# Reading an antibody interface with ZapA, mutant by mutant

The target is cell division protein ZapA from Bacteroidia: MKDKDFRIHIKIDGRVYPLNINRDEEERYRKAAKIVEETISSFRKMFQDNDNQDILAMTAFQVALRYTEEQQSRDYSQFVDDIKDIKDDISDFLKEKEKK

The starting binder is an antibody Fv: VH: QVQLVQSGAEVKKPGASVKVSCKASGYSITGAAIHWVRQAPGQGLEWMGWIVVPFDRTNYAQKVQGRVTMTADTSTSTAYMDLRSLRSDDTAVYYCARYDFFTSSIVWGQGTTVTVSS VL: DIVMTQTPLSLSVTPGQPASISCKSSQSLVDSRGVNDLYWYLQKPGQPPQLLIYEASNRASGVPDRFSGSGSGTDFTLKISRVEAEDVGIYYCMQDRNGPFTFGQGTKVEIK

Computed backbone of the complex, before any changes:
């Protein structure tokens, strides 16, 4: 059972949301709110004829797109690391054979 | 590190078109606004418009509305600015700039000189 | 269109002395977040512009603390506390409050 540790308020698109979080995570939560708020602001300047629901939907999509792009990049890095590990294992095996 | 590399200098005659490219190396152009800004010789900076990728939505300055098309190719991380019906007063250095919505940072290309002369 | 007016248009400064540049907008630059949509750029000779100050008063990453921005609404100021040789160039204010985004005329800063 987790006790409430820390209460913060974030503001997104003029609305205030109280959150109960671990104090160690405050910076990350505020950064997430900032990213959303700045994206909304930029899209409003660009898409002045779109209603607020469209602006929020486009913002959510853009954040999700960035997430999937970062996930893809992380998967590639893991694959490269795995190939290096396999190469090292093969090299070690061949050295063991050579000693025999 | 992010760099924007623009296409080389162009010399054009009045009435022709020019297409300037702007390639982002090291980063996708998704999640960003690509601005185009020009600077006539001895003059200040003039914003021409922007595109938000991948929505392919654009906003152009009134002075160039109808003559400019801004596009992007996400597979090559390259933005394009196509300016048509060139006039002598379109002679300028054309800059692209990438504004990242998530980091609130901006990176500028090196500039592309376009000279329009008869 | 929001007109951005810079003064002075040219400064000649002795090294180590302060410099101050004014930027006035024809309309308030305060957005719905209460943030001033005002930016300061430096264009060094032969280079593209580089961002110095965002949202009126925040220094961009890597910008020395001798640069400071202030002001709100329609009146903004960039200050350089001690001008150095590498600060030579043309300084522009810019707004992104409303499209089209617009720049001031530029202020050329030279070393005496």
């Amino acid at each position: 059972m987790k006790d409430k540790d820390f209460r913060i308020h974030i503001k997104i698109d003029g609305r205030v949301y109280p959150l109960n979080i671990n104090r160690d995570e405050e910076e990350r939560y505020r950064k997430a709110a900032k990213i959303v708020e700045e994206t909304i602001s930029s899209f409003r300047k660009m898409f002045q004829d779109n209603d607020n629901q469209d602006i929020l939907a486009m913002t959510a999509f853009q954040v999700a797109l960035r997430y999937t792009e970062e996930q893809q990049s992380r998967d590639y890095s893991q694959f490269v690391d795995d190939i290096k590990d396999i190469k090292d294992d093969i090299s070690d095996f061949l050295k063991e054979k050579e000693k025999k | 590190q992010v760099q924007l590399v623009q296409s080389g200098a162009e010399v054009k005659k009045p009435g022709a078109s020019v297409k300037v490219s702007c390639k982002a190396s090291g980063y996708s152009i998704t999640g960003a606004a690509i601005h185009w800004v020009r600077q006539a010789p001895g003059q200040g900076l003039e914003w021409m418009g922007w595109i938000v990728v991948p929505f392919d939505r654009t906003n152009y300055a009134q002075k160039v509305q109808g003559r400019v098309t801004m596009t992007a190719d996400t597979s090559t991380s390259t933005a394009y600015m196509d300016l048509r019906s060139l006039r002598s007063d379109d002679t300028a250095v054309y800059y692209c700039a990438r504004y990242d919505f998530f980091t609130s940072s901006i990176v500028w290309g090196q500039g592309t000189t376009v000279t329009v002369s008869s | 269109d929001i007109v951005m007016t810079q003064t002075p248009l040219s400064l000649s400064v002795t090294p180590g002395q302060p410099a101050s540049i004014s930027c006035k907008s024809s309309q308030s630059l305060v957005d719905s977040r209460g943030v001033n949509d005002l930016y300061w750029y430096l264009q060094k000779p032969g280079q593209p512009p580089q961002l110095l100050i965002y949202e009126a008063s925040n220094r961009a990453s890597g910008v020395p603390d001798r640069f400071s921005g202030s002001g709100s609404g329609t009146d903004f100021t960039l200050k350089i506390s001690r001008v150095e040789a590498e600060d030579v160039g043309i300084y522009y204010c810019m707004q992104d409050r409303n499209g089209p985004f617009t720049f001031g005329q530029g202020t050329k800063v030279e070393i005496k």

Binder residues carry H: for the heavy chain or L: for the light chain, and target residues have no prefix. Numbering is sequential along each chain. All structures and effects on binding are computed, not measured.

The site is mostly helical. CDR-H2 covers a hydrophobic patch formed by F43, M46, F47, M58 and F61, while CDR-H3 reaches I35, S42, Q62 and R66. CDR-H1 meets E69, and the light chain faces a polar stretch around E38, S41 and K45. We compare each mutant with the incumbent, the best design so far.

## The heavy-chain loops and the CDR-L1 edge

H:V52E replaces a CDR-H2 valine that rests on M46 and F47. With this mutation, the binder's predicted hold on ZapA loosens. The mutant cannot be placed reliably, but a likely reason is the cost of pressing a charge against nonpolar side chains.

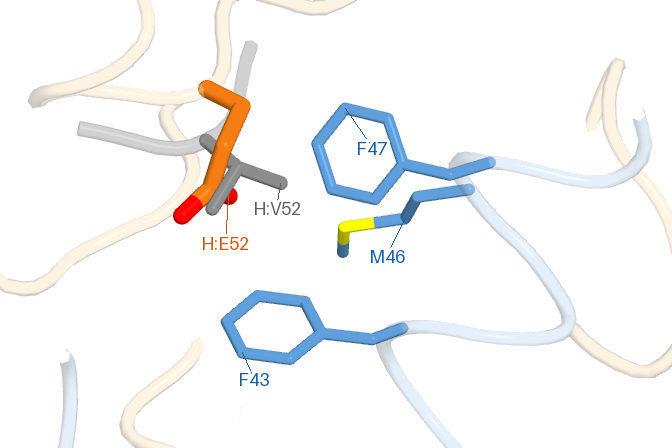
H:V52E beside F43, M46 and F47, with the old side chain gray, the new one orange and target residues blue. In every panel, a dashed line is a polar contact in that particular model; the discussion ignores those that don't recur across predictions.

H:F102E changes a CDR-H3 phenylalanine lying against I35, Q62, V63 and R66. If it is made, binding is predicted to be better, and this mutant becomes the incumbent. The glutamate still touches I35 and takes over the salt bridge to R66 from H:D100, while H:Y99 gains a hydrogen bond to S42. Pairing with the arginine's charge probably suits this spot better than covering it with a ring.

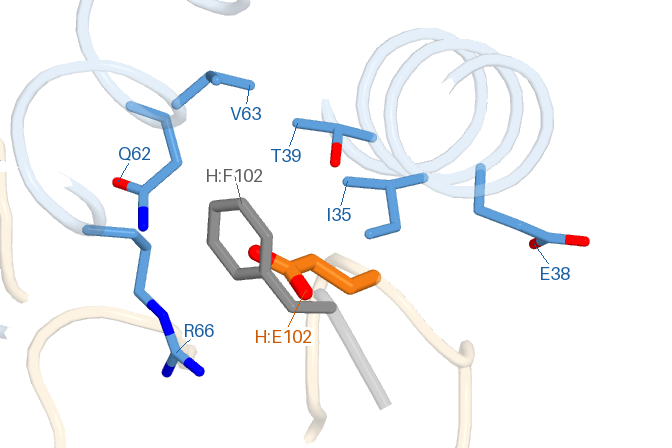
H:F102E among I35, Q62, V63 and R66.

The next mutant combines H:V53P, at a valine with no stable target contact, and L:S32Y, at a CDR-L1 serine that grazes R44. If we introduce both, we see steady predicted binding, and the incumbent stays. The tyrosine spreads over D13, E37, S41 and R44 and hydrogen-bonds to E37, while the proline stays clear of the target. Losses elsewhere, of H:V52 with M46 and H:Y99 with S42, may offset the gain.

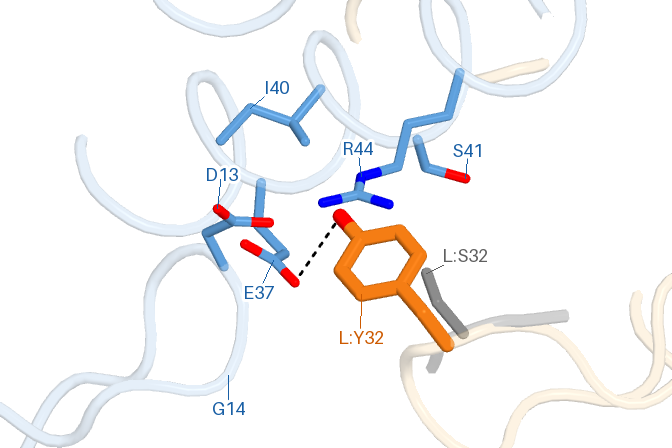
L:S32Y beside D13, E37, S41 and R44.

H:E102Y replaces the glutamate that touches I35 and pairs with R66. With tyrosine here, the modelled hold loosens greatly. The ring contacts I35, V63 and R66, and the residue hydrogen-bonds to the backbone of Q62 and V63, but H:Y99 lets go of S42. Although H:D100 recovers its bridge to R66, these contacts apparently cannot stand in for an acid at H:102.

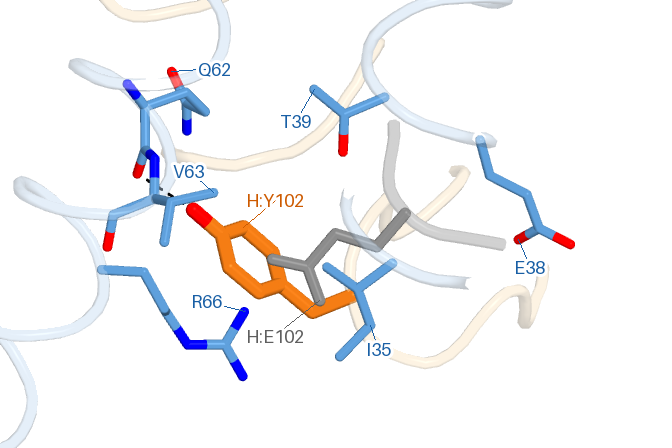
H:E102Y among I35, Q62, V63 and R66.

H:V52N alters the valine on M46 and F47, and comes with L:D31N, at an aspartate that only brushes S41 and K45. If both are made, binding is expected to be far poorer. No trustworthy complex emerges. A polar residue at H:52 may again suit the patch badly, though the light-chain mutation could share the blame.

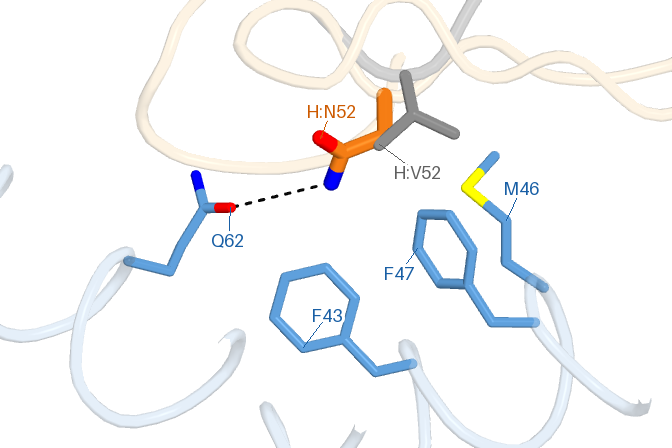
H:V52N beside F43, M46, F47 and Q62.

L:S32Y now comes alone, replacing the serine at the fringe of R44. If we introduce it, computed binding stays about level, and it is not kept. The tyrosine again covers D13, E37, S41 and R44 and hydrogen-bonds to E37. The contacts do not explain why this larger footprint brings no clear benefit.

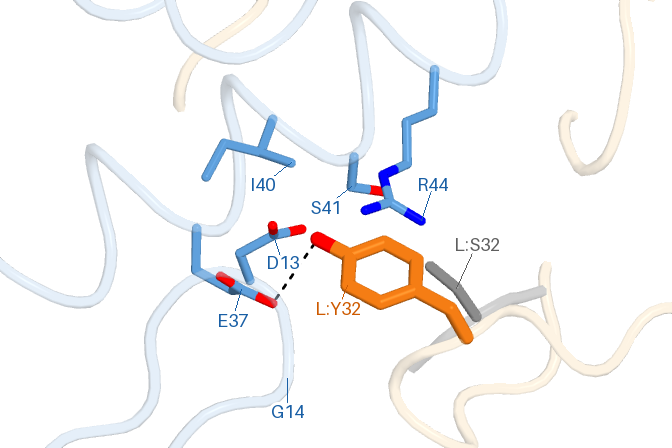
L:S32Y with D13, E37, I40, S41 and R44.

H:V53A shortens a valine that has no lasting contact, while H:E102F removes the glutamate at I35 and R66. With the pair, the predicted hold loosens. The alanine skims Q62, the phenylalanine returns to I35, Q62, V63 and R66, and H:Y99 loses S42 and M46. Losing the glutamate is the likelier cause, since the opposite exchange helps on its own.

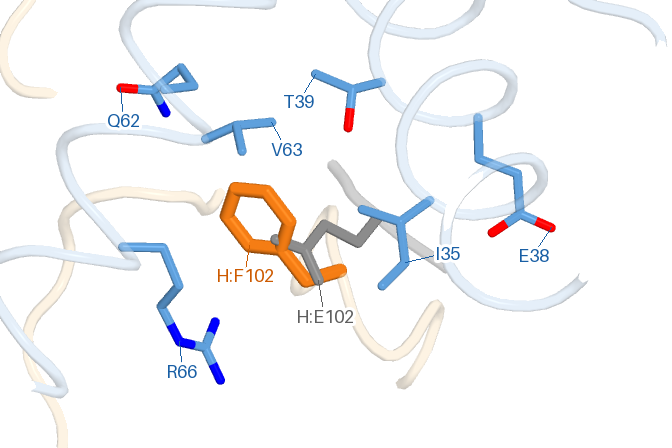
H:E102F among I35, Q62, V63 and R66.

H:V53P by itself changes that same unengaged valine. If it is made, predicted binding is comparable, and the incumbent stands. The proline finds no stable partner either. H:W50 picks up F47 as H:V52 loses M46, which suggests that the loop adjusts at little net cost.

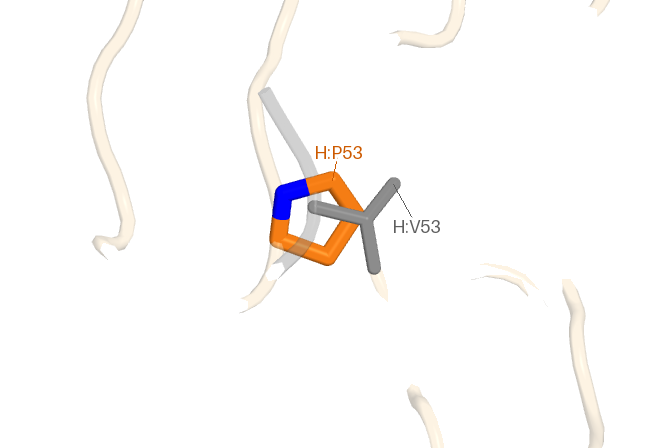
H:V53P, with no target residue near enough to be drawn.

## Around F43 and K45

H:G31P replaces a CDR-H1 glycine in glancing contact with Q62 and R66, and H:F55R replaces a CDR-H2 ring set against F43, F47, M58 and F61. If we introduce both, we see much looser predicted binding and no dependable binding geometry. Arginine would bring charge into the hydrophobic patch, and proline could strain a backbone suited to glycine. Either may be responsible.

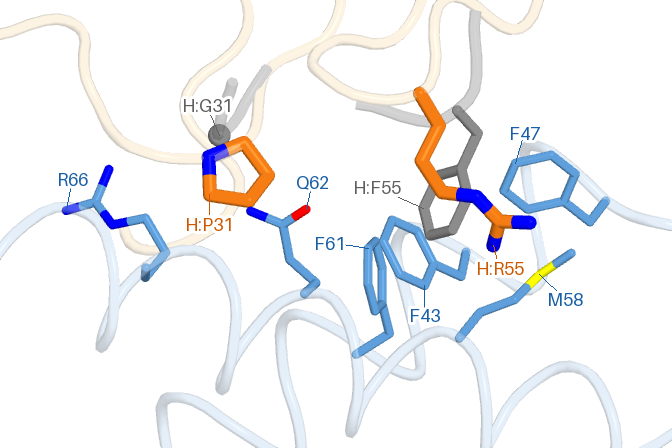
H:F55R and H:G31P laid onto the incumbent's pose, near F43, F47, M58, F61, Q62 and R66.

H:F101R changes a CDR-H3 residue that nestles against S42, F43, M46 and Q62 and hydrogen-bonds to S42 through its backbone. With arginine here, the computed hold weakens sharply. The new contacts are uncertain, but this largely nonpolar niche probably offers a positive charge little compensation for leaving water.

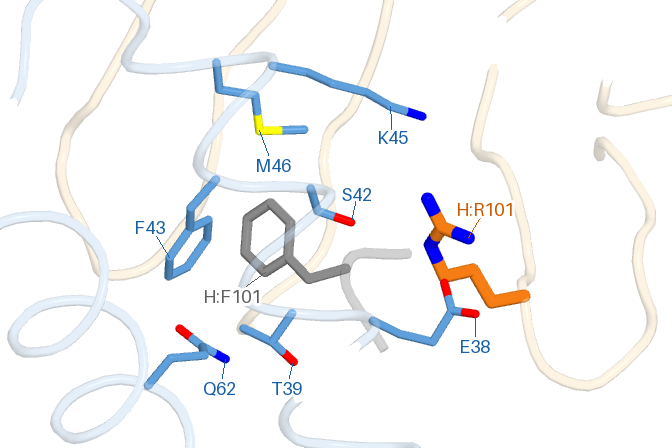
H:F101R laid onto the incumbent's pose, near S42, F43, M46 and Q62.

H:F101H swaps the same ring, and H:E102T removes the neighbouring glutamate from I35 and R66. If both are made, binding is expected to be far poorer. The mutant has no convincing placement. Histidine is more polar than phenylalanine and threonine cannot form a salt bridge, so both may contribute.

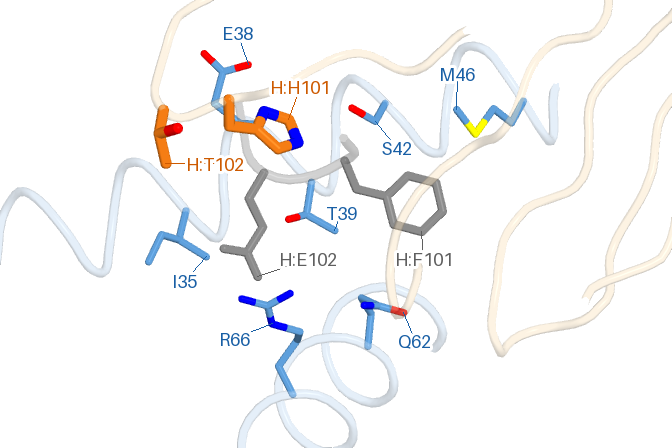
H:F101H and H:E102T laid onto the incumbent's pose, near I35, S42, M46, Q62 and R66.

L:D96Q neutralizes a CDR-L3 aspartate that lies against K45 and forms a salt bridge with it. If we introduce it, modelled binding holds steady, and the incumbent remains. Glutamine makes only faint contact with K45. The bridge seems dispensable, perhaps because L:D37 also pairs with that lysine.

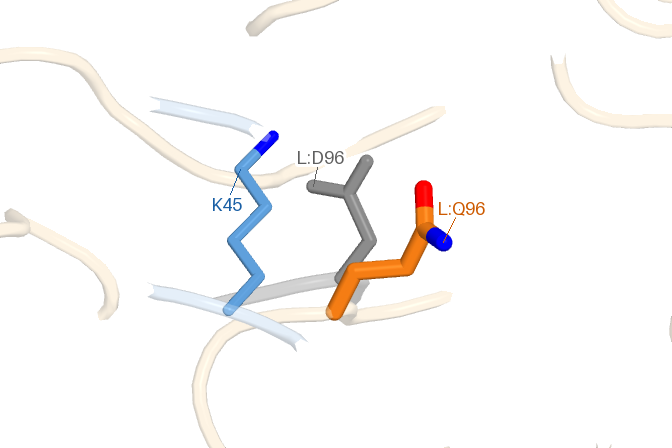
L:D96Q beside K45.

H:F101L puts leucine in place of the ring that meets S42, F43, M46 and Q62. With this mutation, the predicted hold tightens, and we have a new incumbent. Leucine keeps the backbone hydrogen bond to S42 and the packing against F43, M46 and Q62. Nearby, the H:G31 backbone hydrogen-bonds to R66, H:D100 regains its salt bridge, and H:E102 hydrogen-bonds to Q62. A smaller hydrophobic side chain may let the surrounding loops seat better.

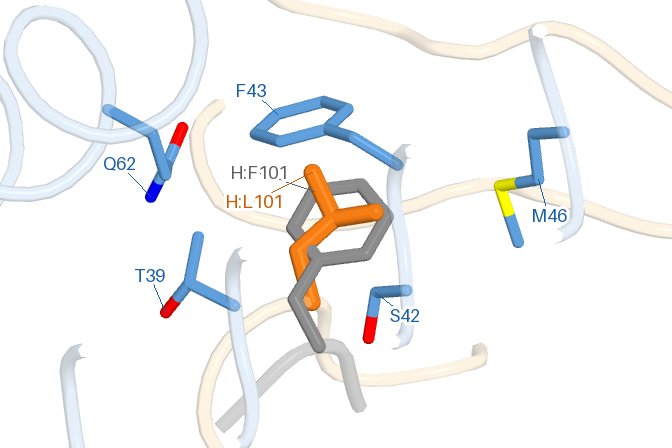
H:F101L among S42, F43, M46 and Q62.

## The flanks of the site and CDR-H3

H:R57F replaces a CDR-H2 arginine that leans on F47. If it is made, binding is predicted to be far poorer. The ring touches both F47 and M58, but H:V52 loses M46, and the hydrogen bonds from H:G31 to R66 and H:Y99 to S42 disappear. The extra local packing may come at the price of shifting the wider interface.

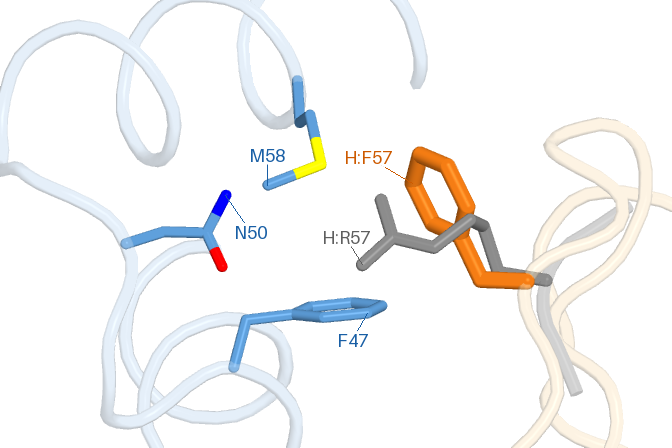
H:R57F beside F47, N50 and M58.

L:S32Y, at the serine that grazes R44, is now paired with L:P100R, at a CDR-L3 proline with no persistent target contact. If we introduce both, we see tighter predicted binding, and this mutant becomes the incumbent. The tyrosine covers D13, E37, I40, S41 and R44 and hydrogen-bonds to E37. The new arginine does not engage the target, but L:R33 no longer sits near the like charge of K45, which may help. Neither mutation can take sole credit, because L:P100R is never tried alone and the earlier tyrosine mutants lack H:F101L.

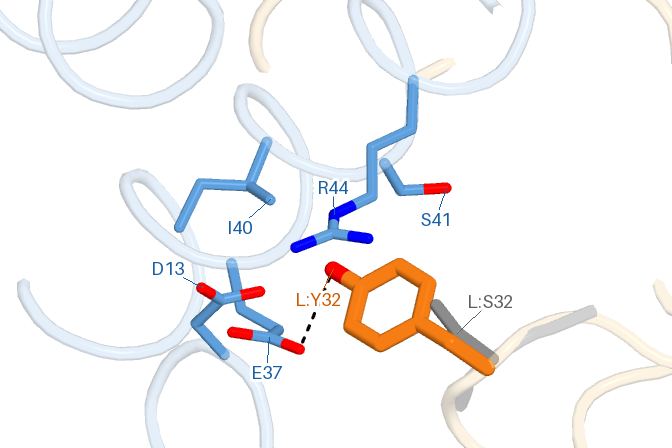
L:S32Y against D13, E37, I40, S41 and R44.

H:Y99R replaces a CDR-H3 tyrosine that rests on S42 and M46 and hydrogen-bonds to S42, while H:E102F takes the glutamate from I35 and R66. With both, the modelled hold loosens. Arginine keeps the hydrogen bond and the M46 contact but approaches the positive K45. Phenylalanine meets I35, Q62, V63 and R66, and neither it nor H:D100 forms a salt bridge with R66. The lost glutamate could explain the decline alone, though repulsion from K45 may add to it.

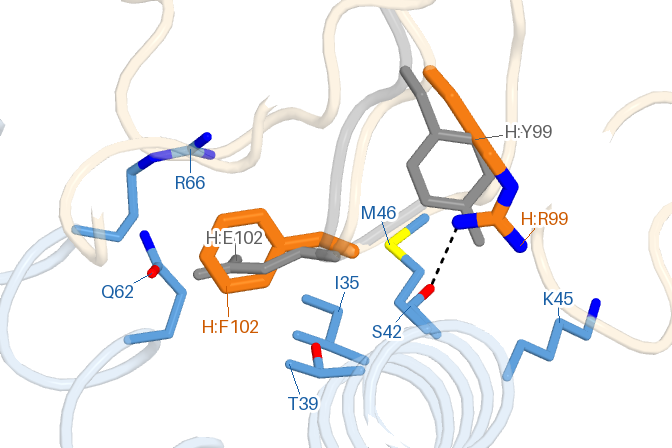
H:Y99R and H:E102F among I35, S42, K45, M46, Q62 and R66.

## The whole interface

The best design carries H:F101L, H:F102E, L:S32Y and L:P100R, and is predicted to bind far better than the start: VH: QVQLVQSGAEVKKPGASVKVSCKASGYSITGAAIHWVRQAPGQGLEWMGWIVVPFDRTNYAQKVQGRVTMTADTSTSTAYMDLRSLRSDDTAVYYCARYDLETSSIVWGQGTTVTVSS VL: DIVMTQTPLSLSVTPGQPASISCKSSQSLVDYRGVNDLYWYLQKPGQPPQLLIYEASNRASGVPDRFSGSGSGTDFTLKISRVEAEDVGIYYCMQDRNGRFTFGQGTKVEIK

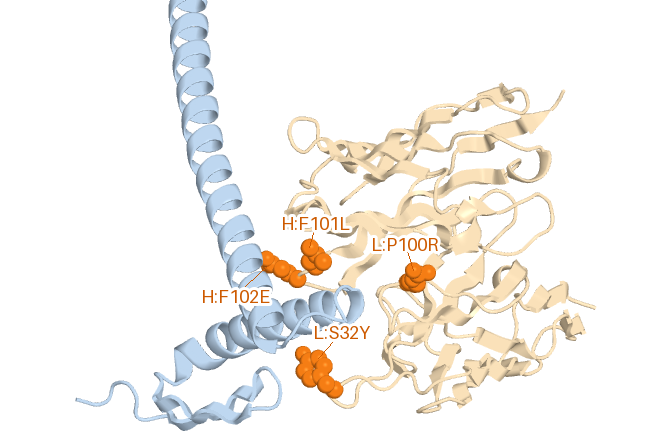
The final complex, with ZapA pale blue, the binder pale orange and side chains that differ from the start as orange spheres.

The predictions favor nonpolar side chains over ZapA's hydrophobic patch: valine at H:52, phenylalanine at H:55, and leucine ahead of phenylalanine at H:101. Beside R66 they favor glutamate at H:102, with H:D100 also pairing with that arginine and H:Y99 hydrogen-bonding to S42. Support for H:F55 and H:Y99 is less direct, since each is changed only in a double mutant. Tyrosine at L:32 is favored only in the design that also has L:P100R and H:F101L, while H:53 tolerates proline and L:96 tolerates glutamine.

The predictions argue against charged or polar residues facing the middle of the patch, aromatic rings at H:102, and phenylalanine in place of H:R57. Those rings make extra local contacts yet weaken predicted binding, so judge added packing by what happens to the polar contacts around S42 and R66.